Interviewer: The target is a VOC family protein from a Clostridiales bacterium: MLKGLHHIAILASDRAETLAFYEALGFVVTENHVRAERKDEIIFMEQAGVVLELFISAGNPPRVSFPEAYGLRHVAFRVEDASAAREVLIRKGYAPQELRHDTFTGDAMFFVMDPDGLPIEIHE

The starting antibody Fv, numbered sequentially along each chain, is: VH: EVKLVESGGGLVKPGGSLKLSCAASGFDIDDYWMSWIRQTPEKRLEWVATINPNGDYTYYPDSVKGRFTISKDNARNTLYLQMSSLRSGDTALYYCTRSKHTHYGMDVWGQGTTVTVSS VL: DVLMTQTPLSLPVSLGDQASISCRSSQSLDDDFYVVFIEWYLQKPGQSPKLLIYKITRRASGVPDRFSGSGSGTDFTLKISRVEAEDLGVYYCFQTGGGNNTFGSGTKLEIK

In silico complex, binder last:
């Protein structure tokens, strides 16, 4: 039935900060569509077969992180070297959480929040 | 010049009502998140209400929920706070503020309007 | 409601000193996914508060780089590397993302 992941859609508030964050992870803009009557913009970013569909809109409610609600908890991306990726994000002025190890596999991983508080897991 | 000017403060008895206004100039409030913040006589700052750019989402702390209503008139570029069932604890200097988005900080504040709730 | 406790309540300094102001959230993080954003404001005598820092570490436009924010979990700090006369006043932290938005109690930065 399913053939693979087509895309992930993400609501975001600020165009410049959102693009900068996902560019720091290695995504590049491939396409954008301004929707003047809806007062938003759809931006596609891609890396390594992953497609992000970003909805840039200033007026949406903030993401609820506490108490936890049902639904998508985080998105995880694979990297070759989690420690090196973490240091890059620190140099770019982001605040990734401490490096730790997956309790099931032992692989290195950490979390960093996107500009609207979406947890992004970086995992070897 | 980006500017916010509050008005409508005054002396009111407990249980009374009052409507505050905030006139914005130099920008369109329909592009921004707008809030009311109050400063008590003890100099504590308290968040009171927030409204999104379109005016269709409003947020309040439990202390004022059901008593206060934030609203805006984008055509007049004006923010409002309708206060009812006023208590002595609502005595404060009421500021109007703007933010470009949630979590981006309140980058413009008015000078405030004083509300005094006293018997 | 999340309470924000600031320390110290009063911070006497000499001009040129480093200053450090702490803000602690009453809500403990039991989960890796609890996201709290901290803002810092300065209220100079007779003025409205002014934004210094948002999202824990980001300086607002026009804020000098002698101001820096840091922290995680429940503990957050504003540092001023060299205090100048225009830095005097009351500093407030402000949290968002914990359900309600709440200010700290304030820290008065004043001359010894």

Designer: All structures and outcomes here are computed, with no laboratory measurement behind them.

Interviewer: In the first trial, will heavy-chain Y57G and H103K let the binder engage the target more strongly?

Designer: No, far less strongly in the prediction. Glycine gives up the tyrosine's packing on target P61. The lysine gains salt bridges to target E17 and D116, but neighbouring heavy-chain H101 and T102 lose their hold on target D14 and P62. New charge pairs apparently cannot cover those losses, and the starting sequence remains the working design.

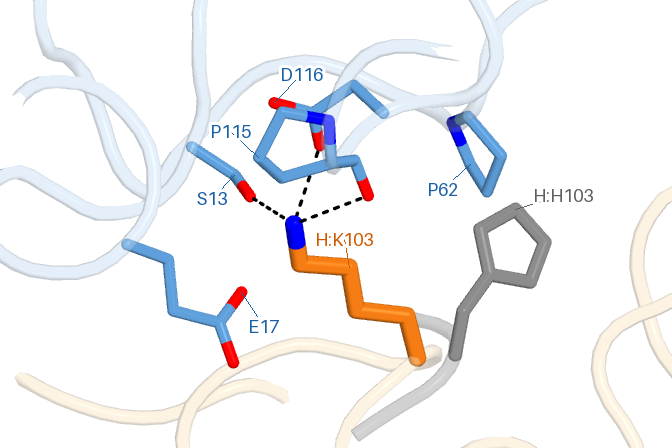
Heavy-chain H103K near target S13, E17, P115 and D116, with the old side chain gray, the new one orange and target residues blue. Only one of the repeated predictions is pictured each time, with dashes for its possible hydrogen bonds; the text goes by what most predictions agree on, which may be fewer bonds.

Interviewer: Is the binder worse after light-chain F33W and F37L?

Designer: Yes, it is predicted to bind far worse, with no reliable placement on the target. In CDR-L1, F33 nestles against target R73, H74, F111 and P119, while F37 lies on target D116 and G117. Tryptophan may be too bulky and leucine a poor substitute for a flat ring, but either could be responsible.

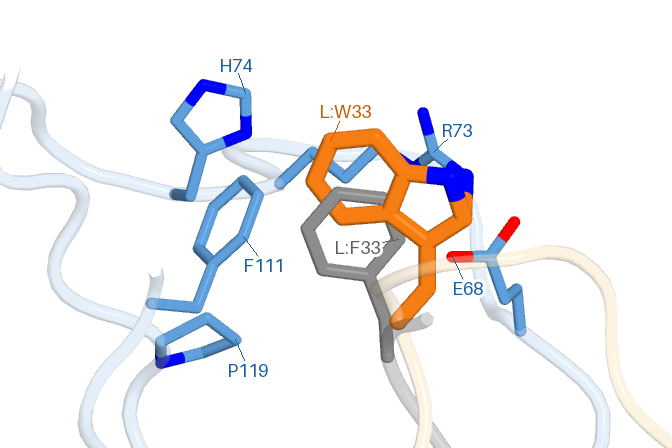
Light-chain F33W with target R73, H74, F111 and P119.

Interviewer: Does heavy-chain W33L leave binding intact?

Designer: No, it impairs predicted binding. This CDR-H1 tryptophan covers target G59 and N60 and hydrogen-bonds to the backbone of target A58. Leucine, lacking both the broad ring and its NH donor, makes no lasting contact.

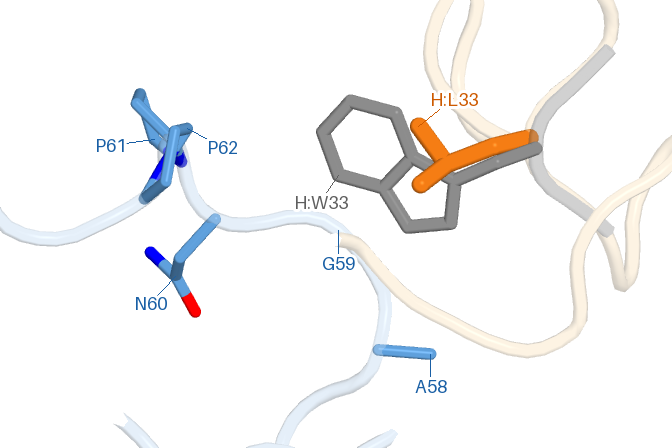
Heavy-chain W33L beside target A58, G59 and N60.

Interviewer: Is the variant with heavy-chain Y57W and H101L an improvement?

Designer: No, it's computed to be on par, so neither mutation is kept. Tryptophan extends the packing from target P61 to P62. Leucine still rests on target S13, D14 and A58 but cannot make histidine's hydrogen bond to D14. The gain and loss may cancel.

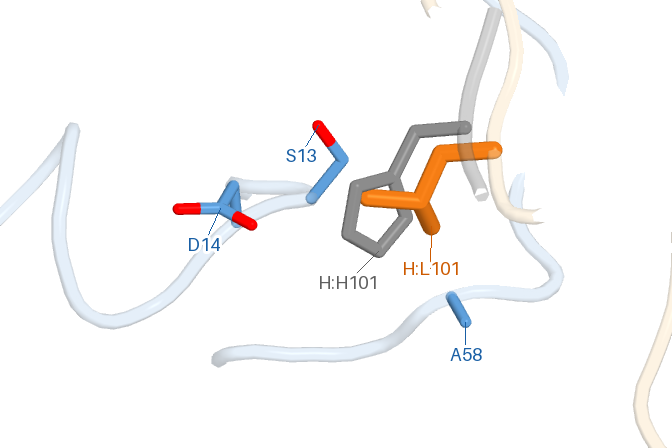
Heavy-chain H101L with target S13, D14 and A58.

Interviewer: Will light-chain K55N and R58L strengthen engagement?

Designer: No, predicted binding is far weaker, and the complex has no dependable pose. In CDR-L2, K55 forms a salt bridge with target E17 and hydrogen-bonds to the backbone of target P115, while R58 lies against target Y94. Removing both long, positive side chains probably costs an anchor beside acidic target surface.

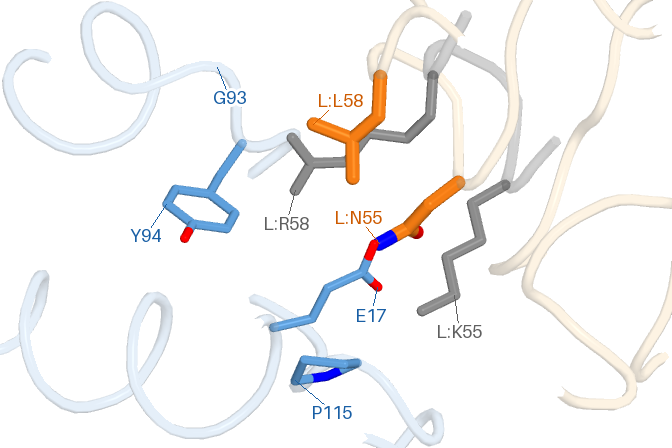
Light-chain K55N and R58L with target E17, Y94 and P115.

Interviewer: Does heavy-chain P53N make it a worse binder?

Designer: No, it is expected to bind better, and this becomes the working design. The CDR-H2 proline packs on target G59, whereas asparagine only grazes target A58 and G59, so local contacts don't explain the gain. Light-chain R58 picks up a salt bridge to target E17, perhaps because replacing the rigid proline lets the binder settle differently.

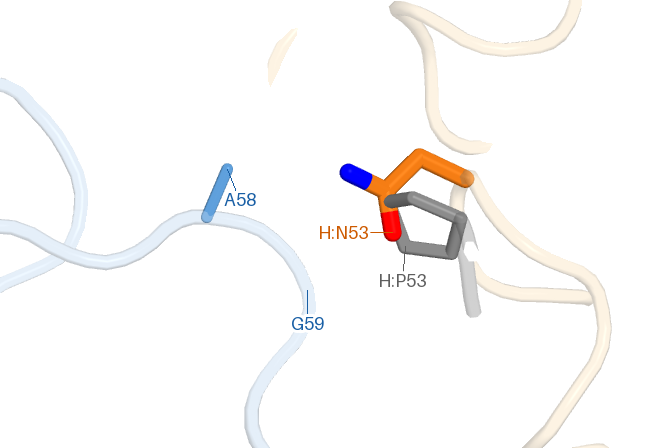
Heavy-chain P53N next to target A58 and G59.

Interviewer: Does binding survive heavy-chain T102N with light-chain F37Y?

Designer: No, it is badly impaired in the model. Asparagine touches target P62 just as threonine does. Tyrosine trades phenylalanine's packing on target M113 and G117 for a hydrogen bond to the G117 backbone, and light-chain K55 loses its packing on target P115. The hydroxyl may displace a snug ring, though the heavy-chain mutation could contribute.

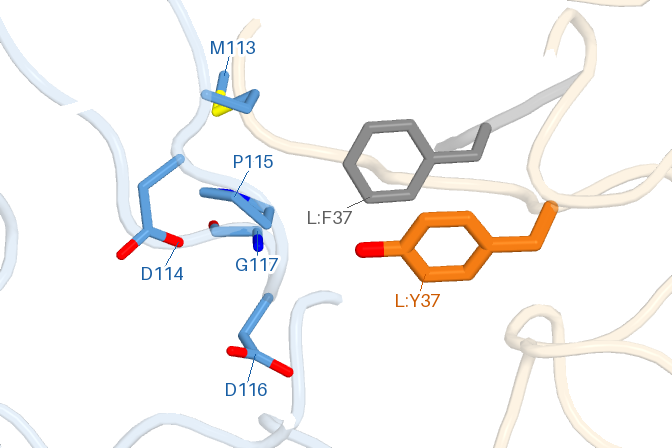
Light-chain F37Y with target M113, P115 and G117.

Interviewer: Do heavy-chain N52R and light-chain D31F improve on the working design?

Designer: No, they are a large predicted step backward, leaving no trustworthy pose. Heavy-chain N52 hydrogen-bonds to the backbone of target G59, a close approach that arginine may be too long for. Light-chain D31 sits near the like charge of target E68, but any relief from removing it doesn't rescue the pair.

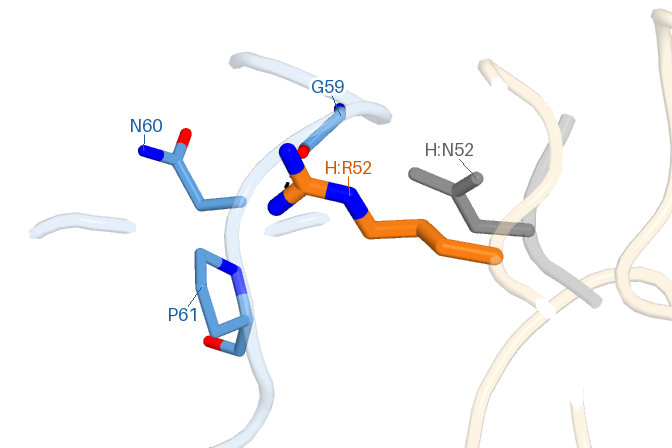
Heavy-chain N52R beside target G59, N60 and P61.

Interviewer: Will heavy-chain H101L with light-chain F37S give a stronger hold?

Designer: No, a far weaker one is predicted, and the binder's position becomes uncertain. The histidine packs on target S13, and the phenylalanine on target M113 and G117. Heavy-chain H101L was tolerated earlier, albeit in a different background, so suspicion falls on serine, which is too small and polar to replace the ring.

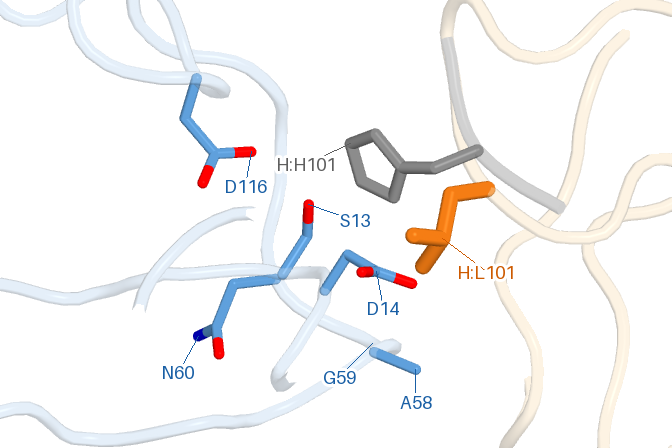
Heavy-chain H101L near target S13, D14 and A58.

Interviewer: Is the binder worse with heavy-chain H101R alone?

Designer: Yes, far worse by the prediction. Where histidine packs on target S13, arginine adds a hydrogen bond to its backbone and a salt bridge to target D14. Yet light-chain K55 loses its packing on target P115, and light-chain T57 its hydrogen bond to target G93. Accommodating the longer side chain may shift the whole binder.

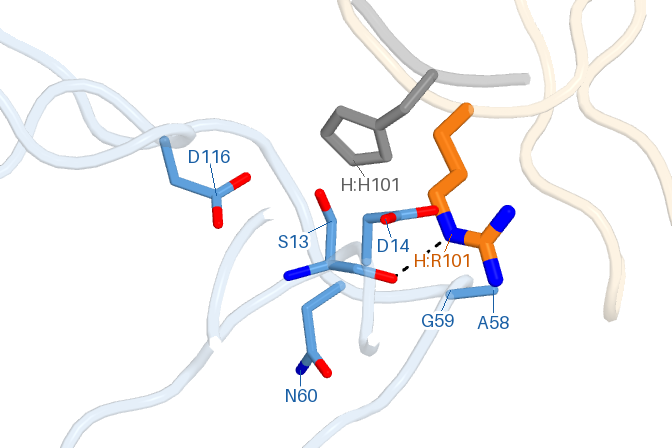
Heavy-chain H101R with target S13, D14 and A58.

Interviewer: Do heavy-chain N52D and light-chain F37Y preserve binding?

Designer: No, modelled binding falls sharply, with no convincing arrangement of the complex. Aspartate lacks the amide donor that asparagine can offer the backbone of target G59. Tyrosine again puts a hydroxyl where phenylalanine meets target M113 and G117. Both are plausible causes.

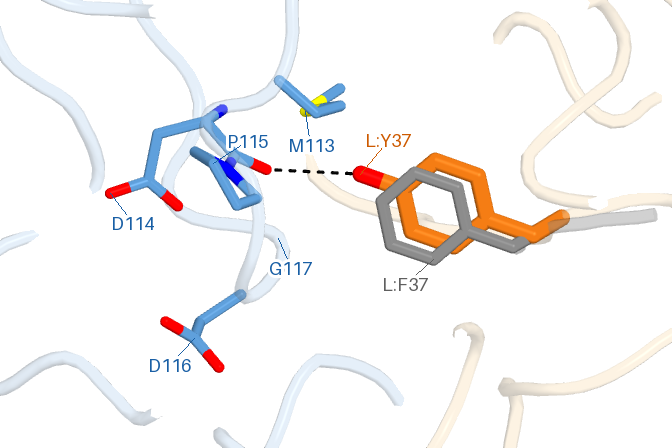
Light-chain F37Y near target M113, D116 and G117.

Interviewer: Is heavy-chain Y57V with light-chain G98E an improvement?

Designer: No, it's a predicted step backward. Valine still touches target P61, and the CDR-L3 glutamate reaches target V64, where glycine only brushed target S65. The contacts offer no clear explanation, though valine has less surface than a ring, and the new charge finds no partner.

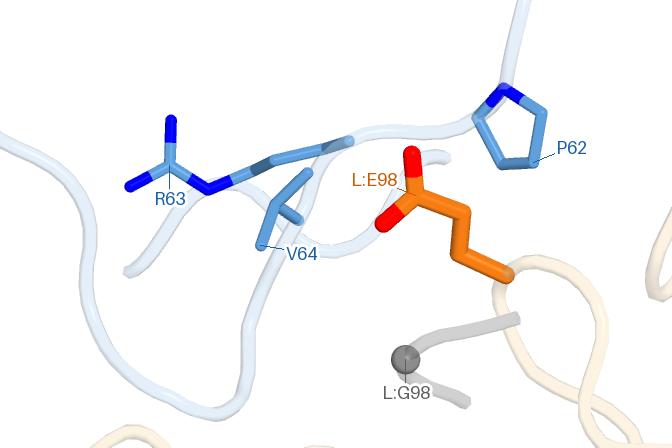
Light-chain G98E near target P62, R63 and V64.

Interviewer: Will light-chain D32S make the binder engage more strongly?

Designer: No, about as strongly in the prediction, so the working design stays. Aspartate forms a salt bridge with target R100 and packs on target F111, while serine merely skims target Q97 and R100. That charge pair seems dispensable, perhaps because water competes for both partners.

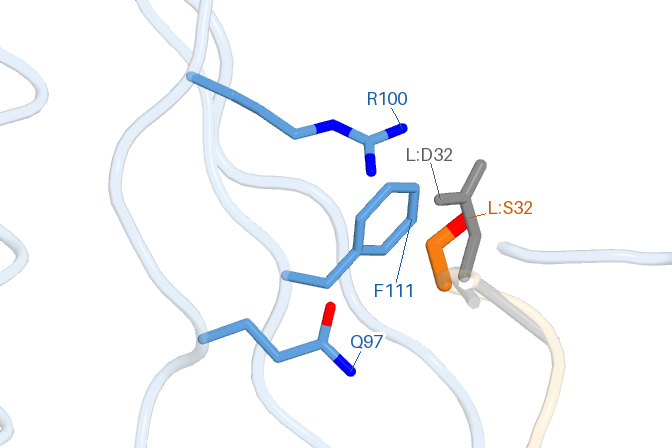
Light-chain D32S with target Q97, R100 and F111.

Interviewer: Is the binder worse after light-chain Y34R and T57V?

Designer: No, it is predicted to bind better, and both are carried forward. Arginine keeps tyrosine's packing on target F66 and adds a hydrogen bond from its own backbone to target S65. Valine exchanges threonine's hydrogen bond to the backbone of target G93 for packing on target Y94 and A95. That patch may suit a nonpolar group, but the credit can't be divided.

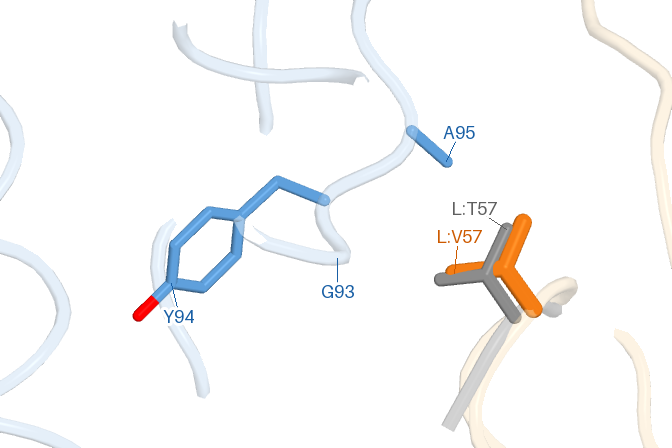
Light-chain T57V with target G93, Y94 and A95.

Interviewer: Do heavy-chain H103Y and Y104N leave binding intact?

Designer: Yes, and they improve it in the model, giving a new working design. In CDR-H3, tyrosine takes over histidine's packing on target D116, and asparagine hydrogen-bonds to target E17, where the old ring only packed. Light-chain K55 replaces light-chain R58 as E17's salt-bridge partner, and R58 hydrogen-bonds to target Y94. This rearrangement seems to outweigh the lost salt bridge between heavy-chain K100 and target D14.

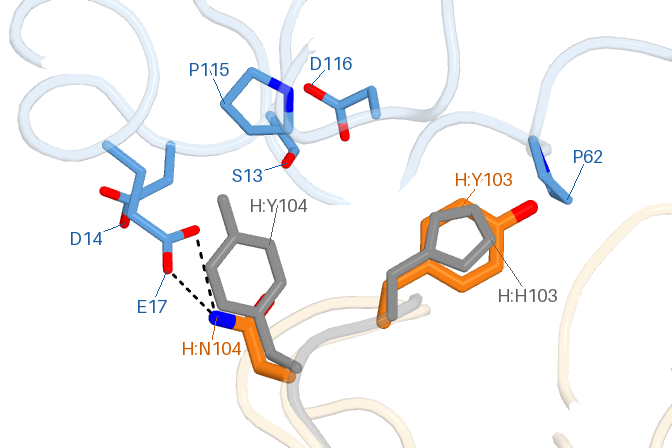
Heavy-chain H103Y and Y104N with target D14, E17 and D116.

Interviewer: Are heavy-chain Y103M and N104V an improvement?

Designer: No, they are computed to be a large step backward. Neither keeps a stable contact, so the packing on target D116 and the hydrogen bond to target E17 disappear. Light-chain R58 also loses its hydrogen bonds to target G93 and Y94. Nonpolar side chains probably suit this acidic patch poorly.

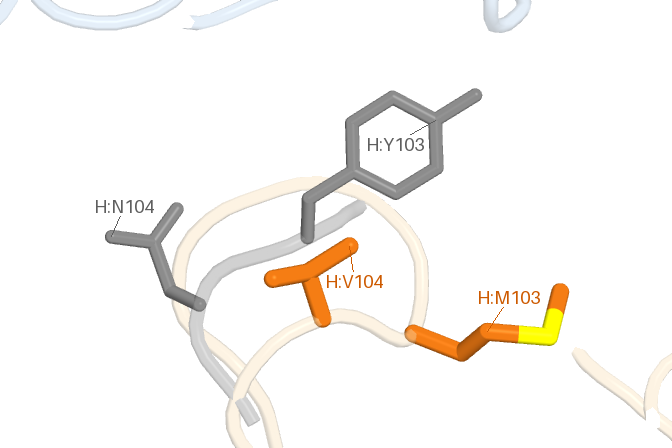
Heavy-chain Y103M and N104V, with the old binder laid onto the new pose and no target residue close enough to draw.

Interviewer: Which design is best overall?

Designer: The one carrying heavy-chain P53N, H103Y and Y104N with light-chain Y34R and T57V. It is predicted to bind far better than the start, with a confidently modelled interface. Its sequence is: VH: EVKLVESGGGLVKPGGSLKLSCAASGFDIDDYWMSWIRQTPEKRLEWVATINNNGDYTYYPDSVKGRFTISKDNARNTLYLQMSSLRSGDTALYYCTRSKHTYNGMDVWGQGTTVTVSS VL: DVLMTQTPLSLPVSLGDQASISCRSSQSLDDDFRVVFIEWYLQKPGQSPKLLIYKIVRRASGVPDRFSGSGSGTDFTLKISRVEAEDLGVYYCFQTGGGNNTFGSGTKLEIK

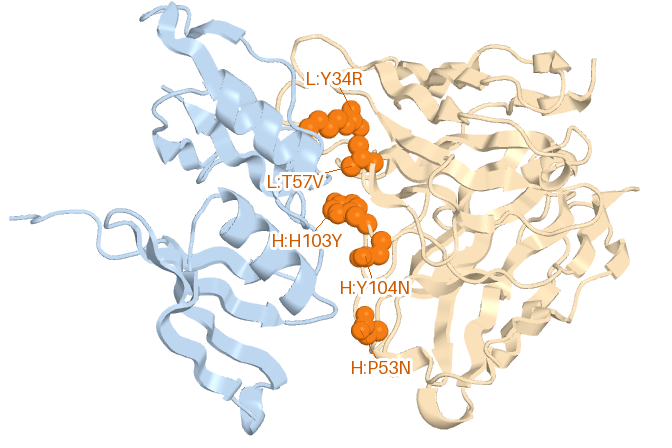
The final complex, with the target pale blue, the binder pale orange and side chains that differ from the start as orange spheres.

Interviewer: What does this target want from a binder?

Designer: The predictions favor aromatic rings at heavy-chain W33 and Y57 along the target loop from A58 to P62, with heavy-chain N52 bonding to its backbone and asparagine replacing proline beside it. They favor phenylalanine at light-chain F33, against target F111 and P119, and F37, against target M113 and G117. Near target E17 and D116, they favor light-chain K55 with heavy-chain Y103 and N104, while light-chain V57 and R58 cover target Y94. Much of this evidence comes from paired mutations, so individual roles remain inferences.

They discourage replacing those phenylalanines, shrinking the heavy-chain rings, stripping the positive charges from CDR-L2, putting arginine at heavy-chain 101, or making heavy-chain 103 and 104 both nonpolar. An added salt bridge appears to be a poor trade when it disturbs the surrounding packing.